Shaping an antibody Fv against a NarL/FixJ family response regulator

The target, a DNA-binding NarL/FixJ family response regulator from Actinoplanes, or possibly one domain of it: MPASGTSDRPRLTPREHAILELLAQGFTARAMARRLGVAPATVSKHLQNVYRKLGTSDRLVTVLTAQRLRILP

The starting Fv: VH: EVKLEESGGGLVQPGGSMKLSCAASGFTFSFYRMDWVRQSPEKGLEWVAEIRSKANNYATNYAESVKGRFTISRDDSRSVVYLQMNNLKPEDTGIYYCTGMGLSYWGQGTTLTVSS VL: DIVLTQSPASLAVSLGQRATISCRASESVYKDGDDLLNWFQQKAGQPPKFLIYAASNLFSGVPARFSGSGSGTDFSLIIHPVEEDDTAVYFCQQEAKIPWTFGGGTKLEIK

The predicted pose of the binder on its target:
């Protein structure tokens, strides 16, 4: 039996949620990397996953989508 | 909404000890560096200490003026950062701010007064 | 330690005009592709509020009339047009080298 079908929103990992928090604040990828203590390439990978999971391709739409889905306040 | 709430300040005699706490909410606390910054009329804004995330092995750094006397720590399960302050001096007097996400967010501060 | 020197110590600016606040670092704050110089606003009785990171990037919710410029050791915060709500002390702060340090502040008054 598939585990899906009970949630109205995509499941983000904790790291992806942190990336989304920073994206909502307008941080650049390098600024996100510094706040998280990781390499910029790691940020880019997680950001690509966030875009894929939310079905978006830019910061503004991604943030608005996350707010509509109650993933962000 | 990101919230940071400091507590534990007060009046203490020189040589005394005090422990500050900062309760955090509204962000994924465990992924970010947390800092303490203090402010006094004499010295202005002065960074005190940082504690980094688990990804950076909880590494700590201190201002030279507080090394050996202050200890920063965190409890990620409770989203709290602490500052244990020992051998307090009058020059430690000030408002102590808890900060999060690389100094992006600040609490309202808690006042420490070290006076004989 | 990187010393940040702000000028002027205070200024008074008419409503709607331009305010320019300078910050000079004792050594370069350029690191890892960015000039790691931040700006903060502090109103009386409040904690500092984050305005600008990496010299010129506005933090979330900061009005577009705030801007930052500069590189290396010389930086400016520009407020244009100045509004009543901008009465505050402004601080620069660097994240290039521990210990993280702050400027001495610049008091802005609106005439």
């Amino acid at each position: 039996m598939p585990a899906s079908g009970t949630s109205d929103r995509p499941r983000l990992t904790p790291r992806e949620h942190a990336i989304l928090e920073l994206l909502a604040q307008g941080f650049t990828a390098r600024a996100m990397a510094r706040r998280l203590g990781v390499a910029p390439a790691t940020v880019s990978k997680h950001l690509q996953n966030v875009y894929r999971k939310l079905g978006t391709s830019d910061r503004l739409v991604t943030v608005l989508t996350a707010q509509r889905l109650r993933i962000l306040p | 909404e990101v919230k940071l709430e400091e507590s534990g300040g007060g009046l203490v005699q020189p040589g005394g000890s005090m422990k500050l706490s900062c309760a955090a909410s509204g962000f994924t606390f465990s992924f970010y560096r947390m800092d303490w910054v203090r402010q006094s009329p004499e010295k202005g804004l002065e960074w005190v200490a940082e504690i980094r995330s688990k990804a950076n092995n909880y590494a700590t750094n201190y201002a030279e003026s507080v090394k050996g006397r202050f200890t920063i720590s965190r409890d990620d399960s409770r989203s709290v950062v602490y500052l244990q302050m020992n051998n307090l001096k009058p020059e430690d007097t000030g408002i102590y701010y808890c900060t999060g996400m690389g100094l992006s967010y600040w609490g309202q501060g808690t006042t420490l007064t070290v006076s004989s | 330690d990187i010393v940040l020197t702000q000028s002027p110590a205070s200024l008074a600016v008419s409503l709607g005009q331009r305010a320019t606040i300078s910050c000079r670092a004792s050594e370069s704050v350029y690191k890892d592709g960015d000039d790691l110089l931040n700006w903060f606003q502090q109103k009386a009785g409040q904690p500092p509020k984050f305005l600008i990171y990496a010299a010129s990037n506005l933090f979330s919710g900061v009005p577009a009339r705030f801007s930052g410029s500069g590189s290396g050791t010389d930086f400016s915060l520009i407020i244009h047009p100045v509004e009543e709500d901008d009465t505050a002390v402004y601080f620069c702060q660097q994240e290039a080298k521990i210990p993280w340090t702050f400027g001495g502040g610049t008091k802005l008054e609106i005439k």

The site runs along a helix from Pro14 to Gln25, through a loop of Gly26, Phe27 and Thr28, and along a second helix bearing Arg30, Arg34, Arg35 and Leu36, ending at Gly37. VH covers most of the first helix and the end of the second, while VL faces the loop, Arg30 and Arg34. Numbering is sequential along each chain. Binder residues always carry VH or VL, and the rest are the target's. All structures and binding effects here are computed, not measured, and may be mistaken.

1. Benchmarked against the starting design, the VL Phe59 to Leu variant ranks higher for predicted binding and becomes the current lead. The CDR-L2 ring lay against Gln25 and Phe27; leucine keeps the Phe27 contact, and VL Tyr53 now settles against Gly26. A smaller, nonaromatic side chain may let VL fit more comfortably around the target's loop.

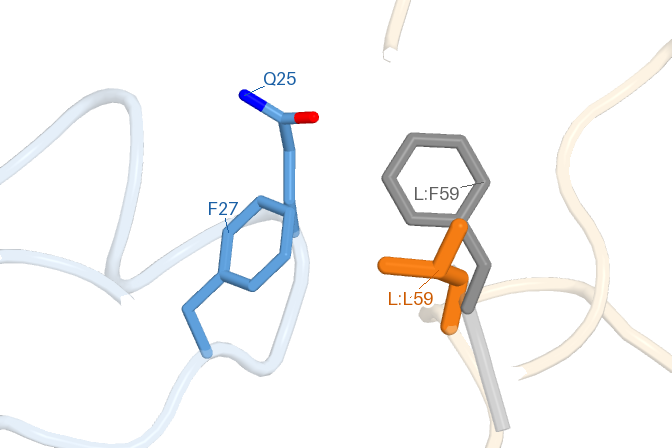
VL Phe59 to Leu beside Gln25 and Phe27, with the old side chain gray, the new one orange and target residues blue. In every panel, a dashed line is a polar contact in that particular model; the text counts only contacts that most of the models share.

2. In this binder, VH Ser104 to Thr boosts predicted binding, and the swap is kept. The CDR-H3 serine only grazed Gln25, Phe27 and Arg35, whereas threonine rests against Phe27. Its extra methyl probably fills a little space beside that ring. VH also gains contact with His17 and Ala18, though VH Tyr105 eases off Gln25.

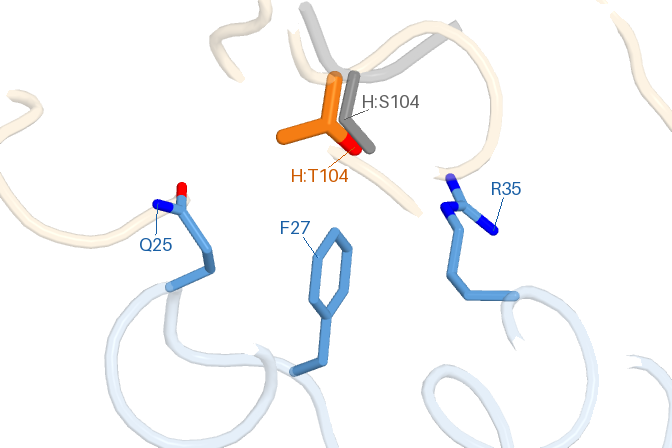
VH Ser104 to Thr, with Gln25, Phe27 and Arg35.

3. Here's my read on VH Met101 to Leu: probably a loss in predicted affinity, so methionine stays. Both residues contact Leu22 from CDR-H3 and hydrogen-bond to Arg35 through their backbone, but only methionine also lies against Arg35. Its longer, unbranched chain seems better able to span the two helices.

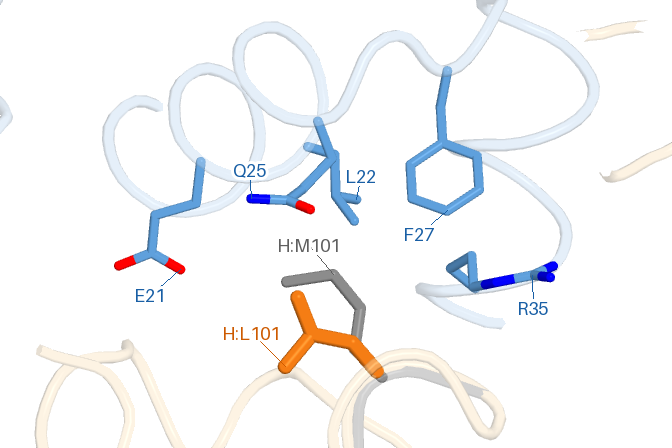
VH Met101 to Leu among Glu21, Leu22, Gln25, Phe27 and Arg35.

4. With VL Leu59 to Tyr introduced, the modelled affinity falls, and we keep leucine. In the current lead it touches both Gln25 and Phe27. Tyrosine does too, and adds a hydrogen bond to Gln25, but across the interface VH Thr28 and VH Tyr32 lose packing on the first helix. I suspect the bulky ring shifts how the Fv sits.

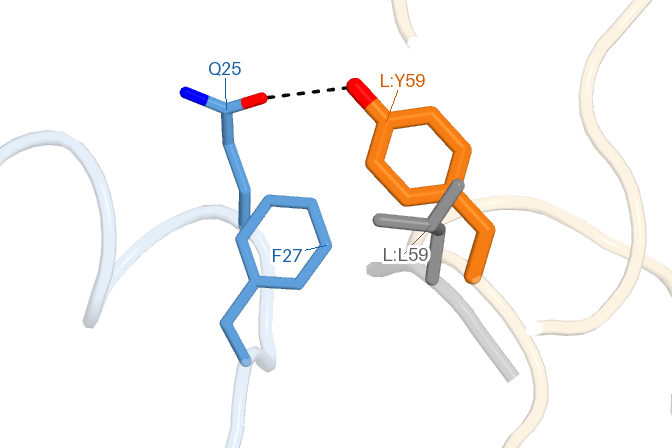
VL Leu59 to Tyr next to Gln25 and Phe27.

5. Against the current lead, the variant pairing VH Asn56 to Asp with VL Leu36 to Ile ranks far lower for predicted binding; neither swap is kept. The CDR-H2 asparagine hydrogen-bonded to the Gly37 backbone, while aspartate, which lacks the amide donor, hardly reaches that residue. The isoleucine still meets Arg34, but VL Asp34 loses its packing there. Either swap could be responsible.

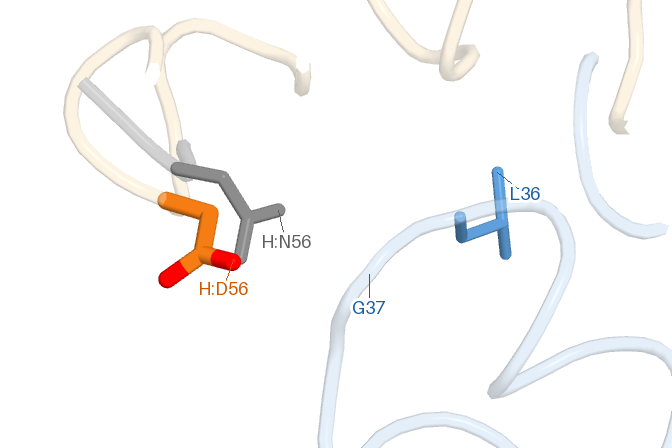
VH Asn56 to Asp near the target's Leu36 and Gly37.

6. Together, VH Tyr32 to Leu and VL Asp34 to Glu sharply reduce predicted binding, and both are dropped. The CDR-H1 tyrosine covered Ala18, Leu22 and Leu36 and hydrogen-bonded to Glu21 and the Ala18 backbone. Leucine gives up nearly all of this, and VH Thr28 loses its bonds to Glu21. In CDR-L1, glutamate keeps the salt bridges to Arg30 and Arg34 but no longer packs against Arg34. The missing ring is my main suspect, though the pair cannot prove it.

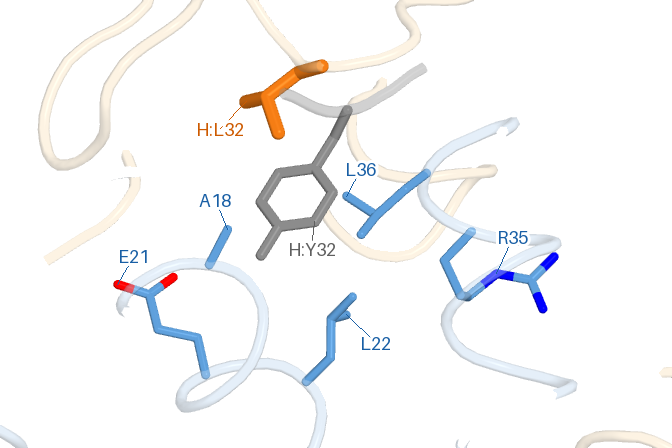
VH Tyr32 to Leu, with the target's Ala18, Glu21, Leu22, Arg35 and Leu36.

7. My read on VL Asp34 to Asn: probably a large loss in predicted affinity, so aspartate stays. Asparagine is almost the same shape but neutral. The salt bridges to Arg30 and Arg34 disappear, leaving only a glancing contact with Arg30, which argues that the charge is what counts here.

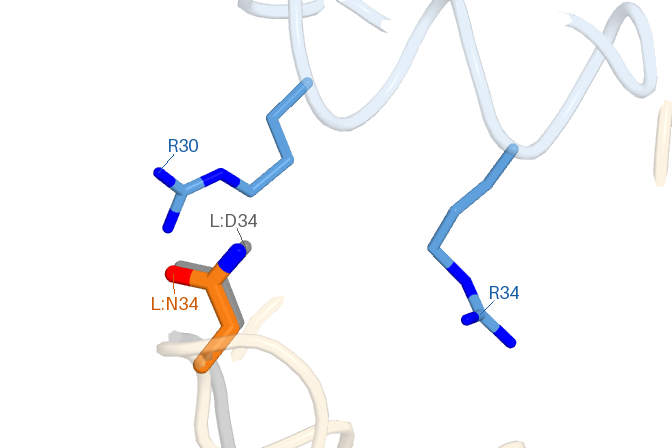
VL Asp34 to Asn facing Arg30 and Arg34.

8. With VH Thr28 to Ser and VH Tyr32 to Phe introduced, the computed affinity rises, and both enter the current lead. Serine keeps the side-chain and backbone hydrogen bonds to Glu21, and now packs against Ala18 instead of His17 and Glu21. Phenylalanine gives up the hydroxyl's bonds but still covers Ala18, Leu22 and Leu36. The hydroxyl thus looks dispensable on this greasy patch, although I cannot divide the credit between the swaps.

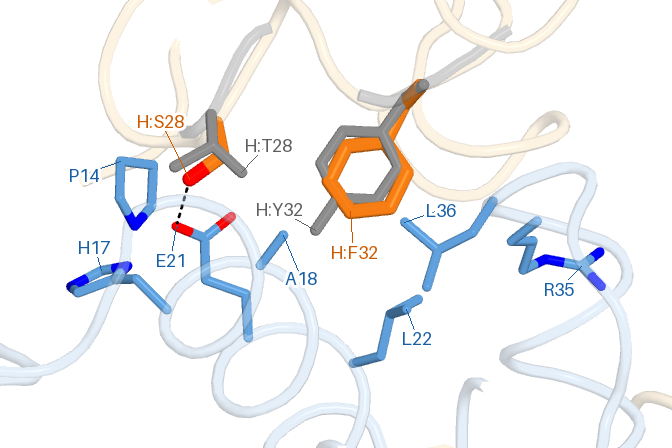
VH Tyr32 to Phe and VH Thr28 to Ser, with target residues including His17, Ala18, Glu21, Leu22 and Leu36.

9. The variant carrying VH Met101 to His and VL Gly33 to Glu ranks below the current lead for predicted binding and is set aside. Histidine touches Leu22, Phe27 and Arg35, but the backbone bond to Arg35 is lost, and VH Thr104 comes off Gln25 and Phe27. Glutamate trades glycine's backbone bond to Arg30 for a salt bridge and packing. The new contacts apparently fail to repay the lost ones, whichever swap is at fault.

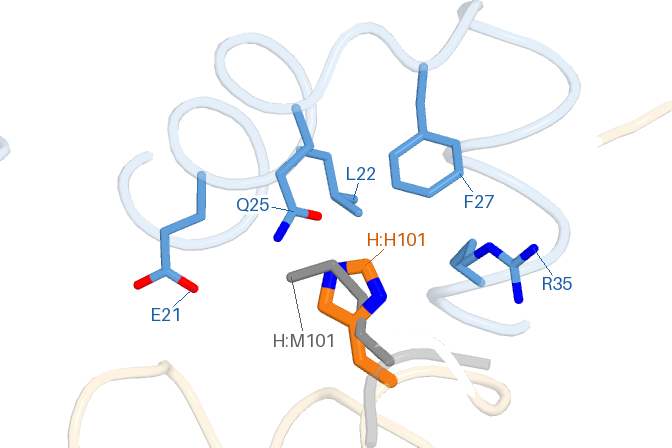
VH Met101 to His among Glu21, Leu22, Gln25, Phe27 and Arg35.

10. In this binder, VL Leu59 to Ile leaves predicted binding about the same, and leucine remains. Isoleucine holds on to Phe27 but not Gln25, and VH Thr104 slips off Phe27. An aliphatic residue of this size seems to serve, wherever it branches.

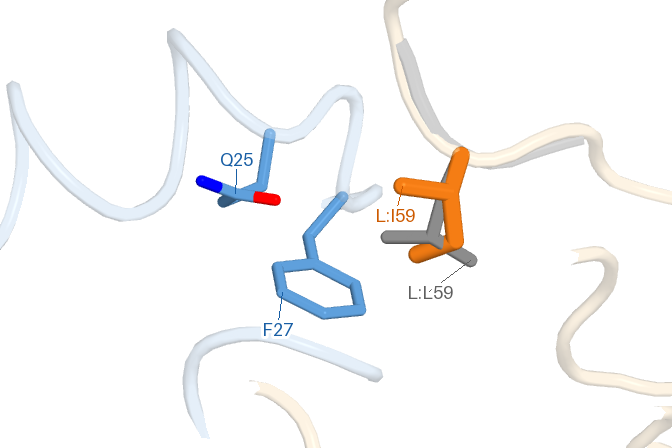
VL Leu59 to Ile beside Gln25 and Phe27.

11. I read VL Asp34 to Trp as a probable steep loss in predicted affinity, and it goes no further. The indole spreads over Arg30, Ala31 and Arg34 but cannot form salt bridges, while VH Thr104 and VL Phe50 both lose Phe27. As with asparagine, removing the charge looks costly, and added surface does not make up for it.

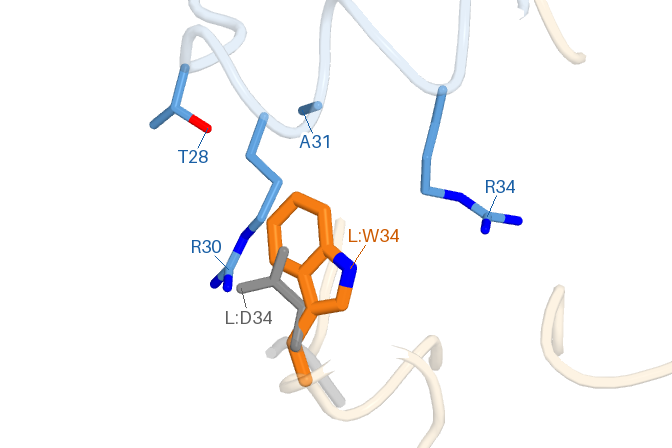
VL Asp34 to Trp against the target's Thr28, Arg30, Ala31 and Arg34.

12. With VL Tyr53 to His introduced, the modelled affinity holds roughly steady, and the current lead stands. This framework tyrosine hydrogen-bonds to the backbone of Gly26 and Thr28 and lies across the loop and Ala31. Histidine keeps the Gly26 bond and the packing on Phe27 and Thr28, which may be enough.

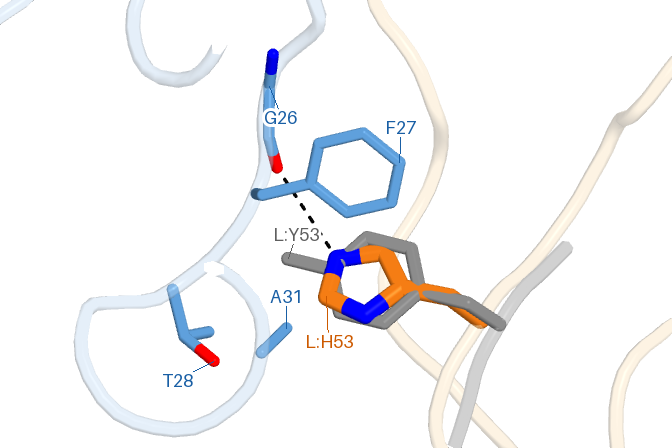
VL Tyr53 to His over the target's Gly26, Phe27, Thr28 and Ala31.

13. Benchmarked against the current lead, the VL Leu59 to Phe reversion ranks lower for predicted binding, so leucine stays. The ring touches Phe27 but not Gln25, and CDR-H3 is disturbed: VH Met101 leaves Leu22, and VH Gly102 loses its backbone bond to Arg35. Both aromatics tried here now trail leucine, which suggests a size or shape limit.

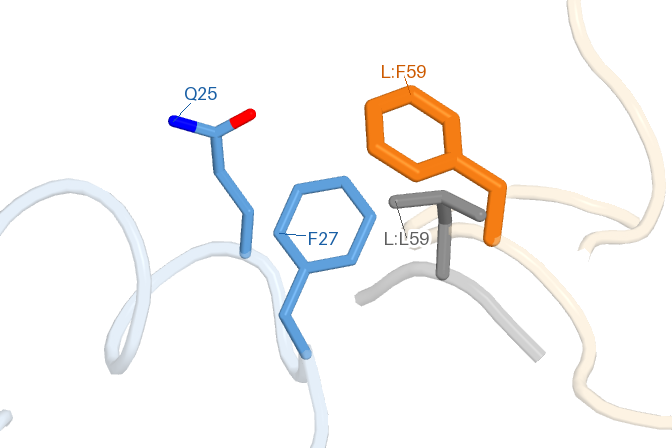
VL Leu59 to Phe next to Gln25 and Phe27.

14. VH Phe31 to Tyr does not appreciably alter predicted binding, and phenylalanine is retained. Either CDR-H1 ring lies against Pro14, Arg15 and Ala18. The added hydroxyl finds no partner on the target, so the ring presumably does the work.

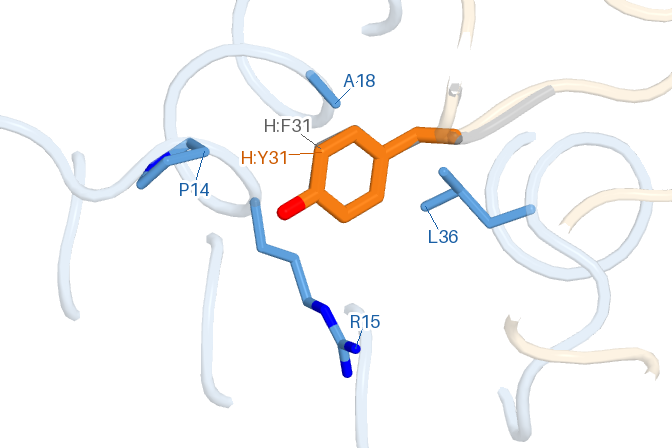
VH Phe31 to Tyr, with the target's Pro14, Arg15, Ala18 and Leu36.

15. My read on VL Leu36 to Lys with VL Ser60 to Arg: probably a large drop in predicted affinity, and neither is kept. Lysine still lies against Arg34, as leucine did, but now brings a like charge close to it. The new arginine keeps serine's contacts with Gln25 and loses its bond to the Ala24 backbone. VL Glu95 gains a salt bridge to Arg34, to little apparent effect. Repulsion is a plausible cause, though neither swap is tested alone.

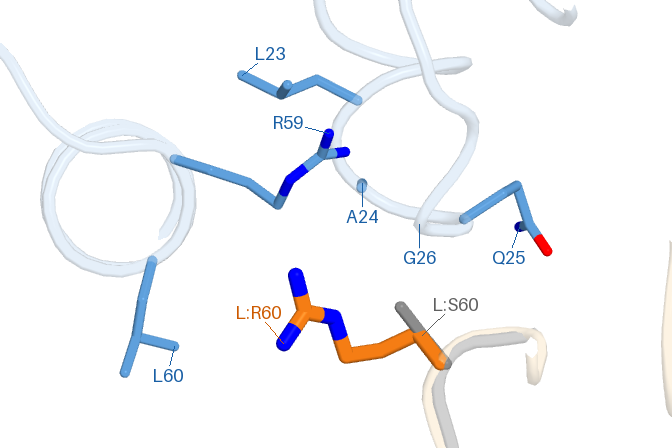
VL Ser60 to Arg, with target residues including Ala24, Gln25, Gly26 and Arg59.

16. With VL Asp32 to Glu introduced, the computed affinity is essentially unchanged, and aspartate stays. Both acids sit at the fringe of the interface, only brushing Arg30 and Arg34. The extra methylene buys no new contact.

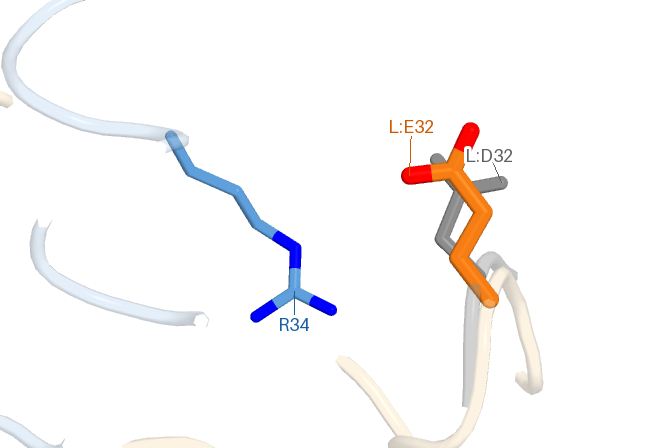
VL Asp32 to Glu near Arg34.

17. The variant with VL Tyr53 to Glu and VL Ser60 to Lys ranks about level with the current lead for predicted binding and is not adopted. Glutamate loses tyrosine's bonds to the loop backbone but still touches Phe27 and Ala31 and gains a salt bridge to Arg34. Lysine keeps Gln25 and gives up the Ala24 bond, so the gains and losses may cancel. Tolerating a base here also points toward VL Lys36 as the trouble in step 15.

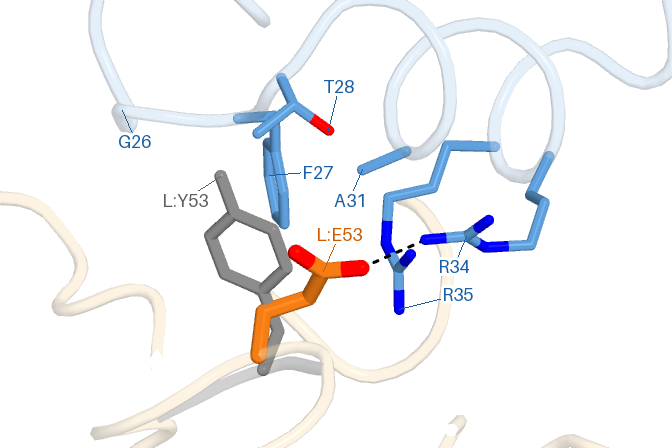
VL Tyr53 to Glu, with target residues including Gly26, Phe27, Ala31 and Arg34.

18. In this binder, VH Phe32 to Ile greatly reduces predicted binding, so phenylalanine stays. Isoleucine reaches Leu36 but neither Ala18 nor Leu22, and VH Ser28 loses its hydrogen bonds to Glu21. This echoes step 6 with a single swap, and suggests that the ring both fills the patch and holds CDR-H1 in place.

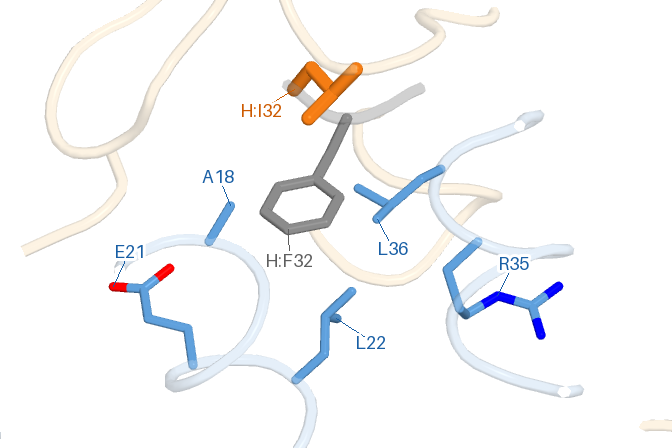
VH Phe32 to Ile, with the target's Ala18, Glu21, Leu22, Arg35 and Leu36.

The best design is the one from step 8, carrying VH Thr28 to Ser, VH Tyr32 to Phe, VH Ser104 to Thr and VL Phe59 to Leu. Its predicted binding is far better than that of the start, and its interface is modelled with confidence.

Its sequence: VH: EVKLEESGGGLVQPGGSMKLSCAASGFSFSFFRMDWVRQSPEKGLEWVAEIRSKANNYATNYAESVKGRFTISRDDSRSVVYLQMNNLKPEDTGIYYCTGMGLTYWGQGTTLTVSS VL: DIVLTQSPASLAVSLGQRATISCRASESVYKDGDDLLNWFQQKAGQPPKFLIYAASNLLSGVPARFSGSGSGTDFSLIIHPVEEDDTAVYFCQQEAKIPWTFGGGTKLEIK

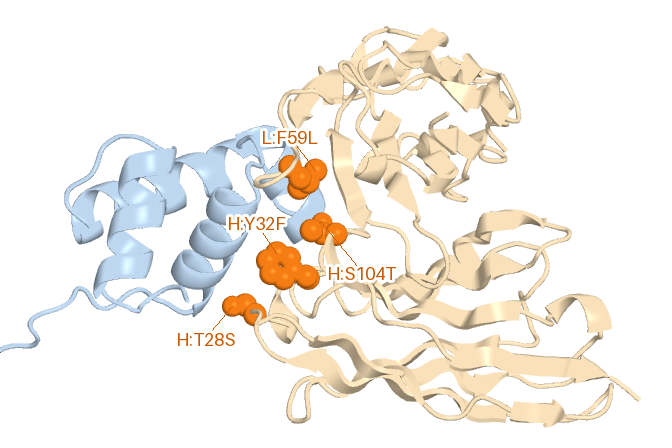
The whole final complex, with the target pale blue, the binder pale orange and side chains that differ from the start as orange spheres.

For this target, the predictions most clearly favor an aromatic ring at VH 32, over Ala18, Leu22 and Leu36, and an acid at VL 34, between Arg30 and Arg34, with aspartate the best supported. Around Phe27 they prefer modest nonpolar bulk: leucine or isoleucine at VL 59 and threonine at VH 104. Methionine is favored at VH 101, against Leu22, and either phenylalanine or tyrosine serves at VH 31. A small hydroxyl residue at VH 28 for Glu21 and asparagine at VH 56 for the Gly37 backbone look worth keeping, though neither is varied alone. VL 32, VL 53 and perhaps VL 60 allow some latitude.

The predictions disfavor an aliphatic residue at VH 32, a neutral one at VL 34, an aromatic at VL 59 and, less certainly, a positive charge at VL 36 beside Arg34. They also caution against gaining a contact in one place at the price of loosening the fit elsewhere.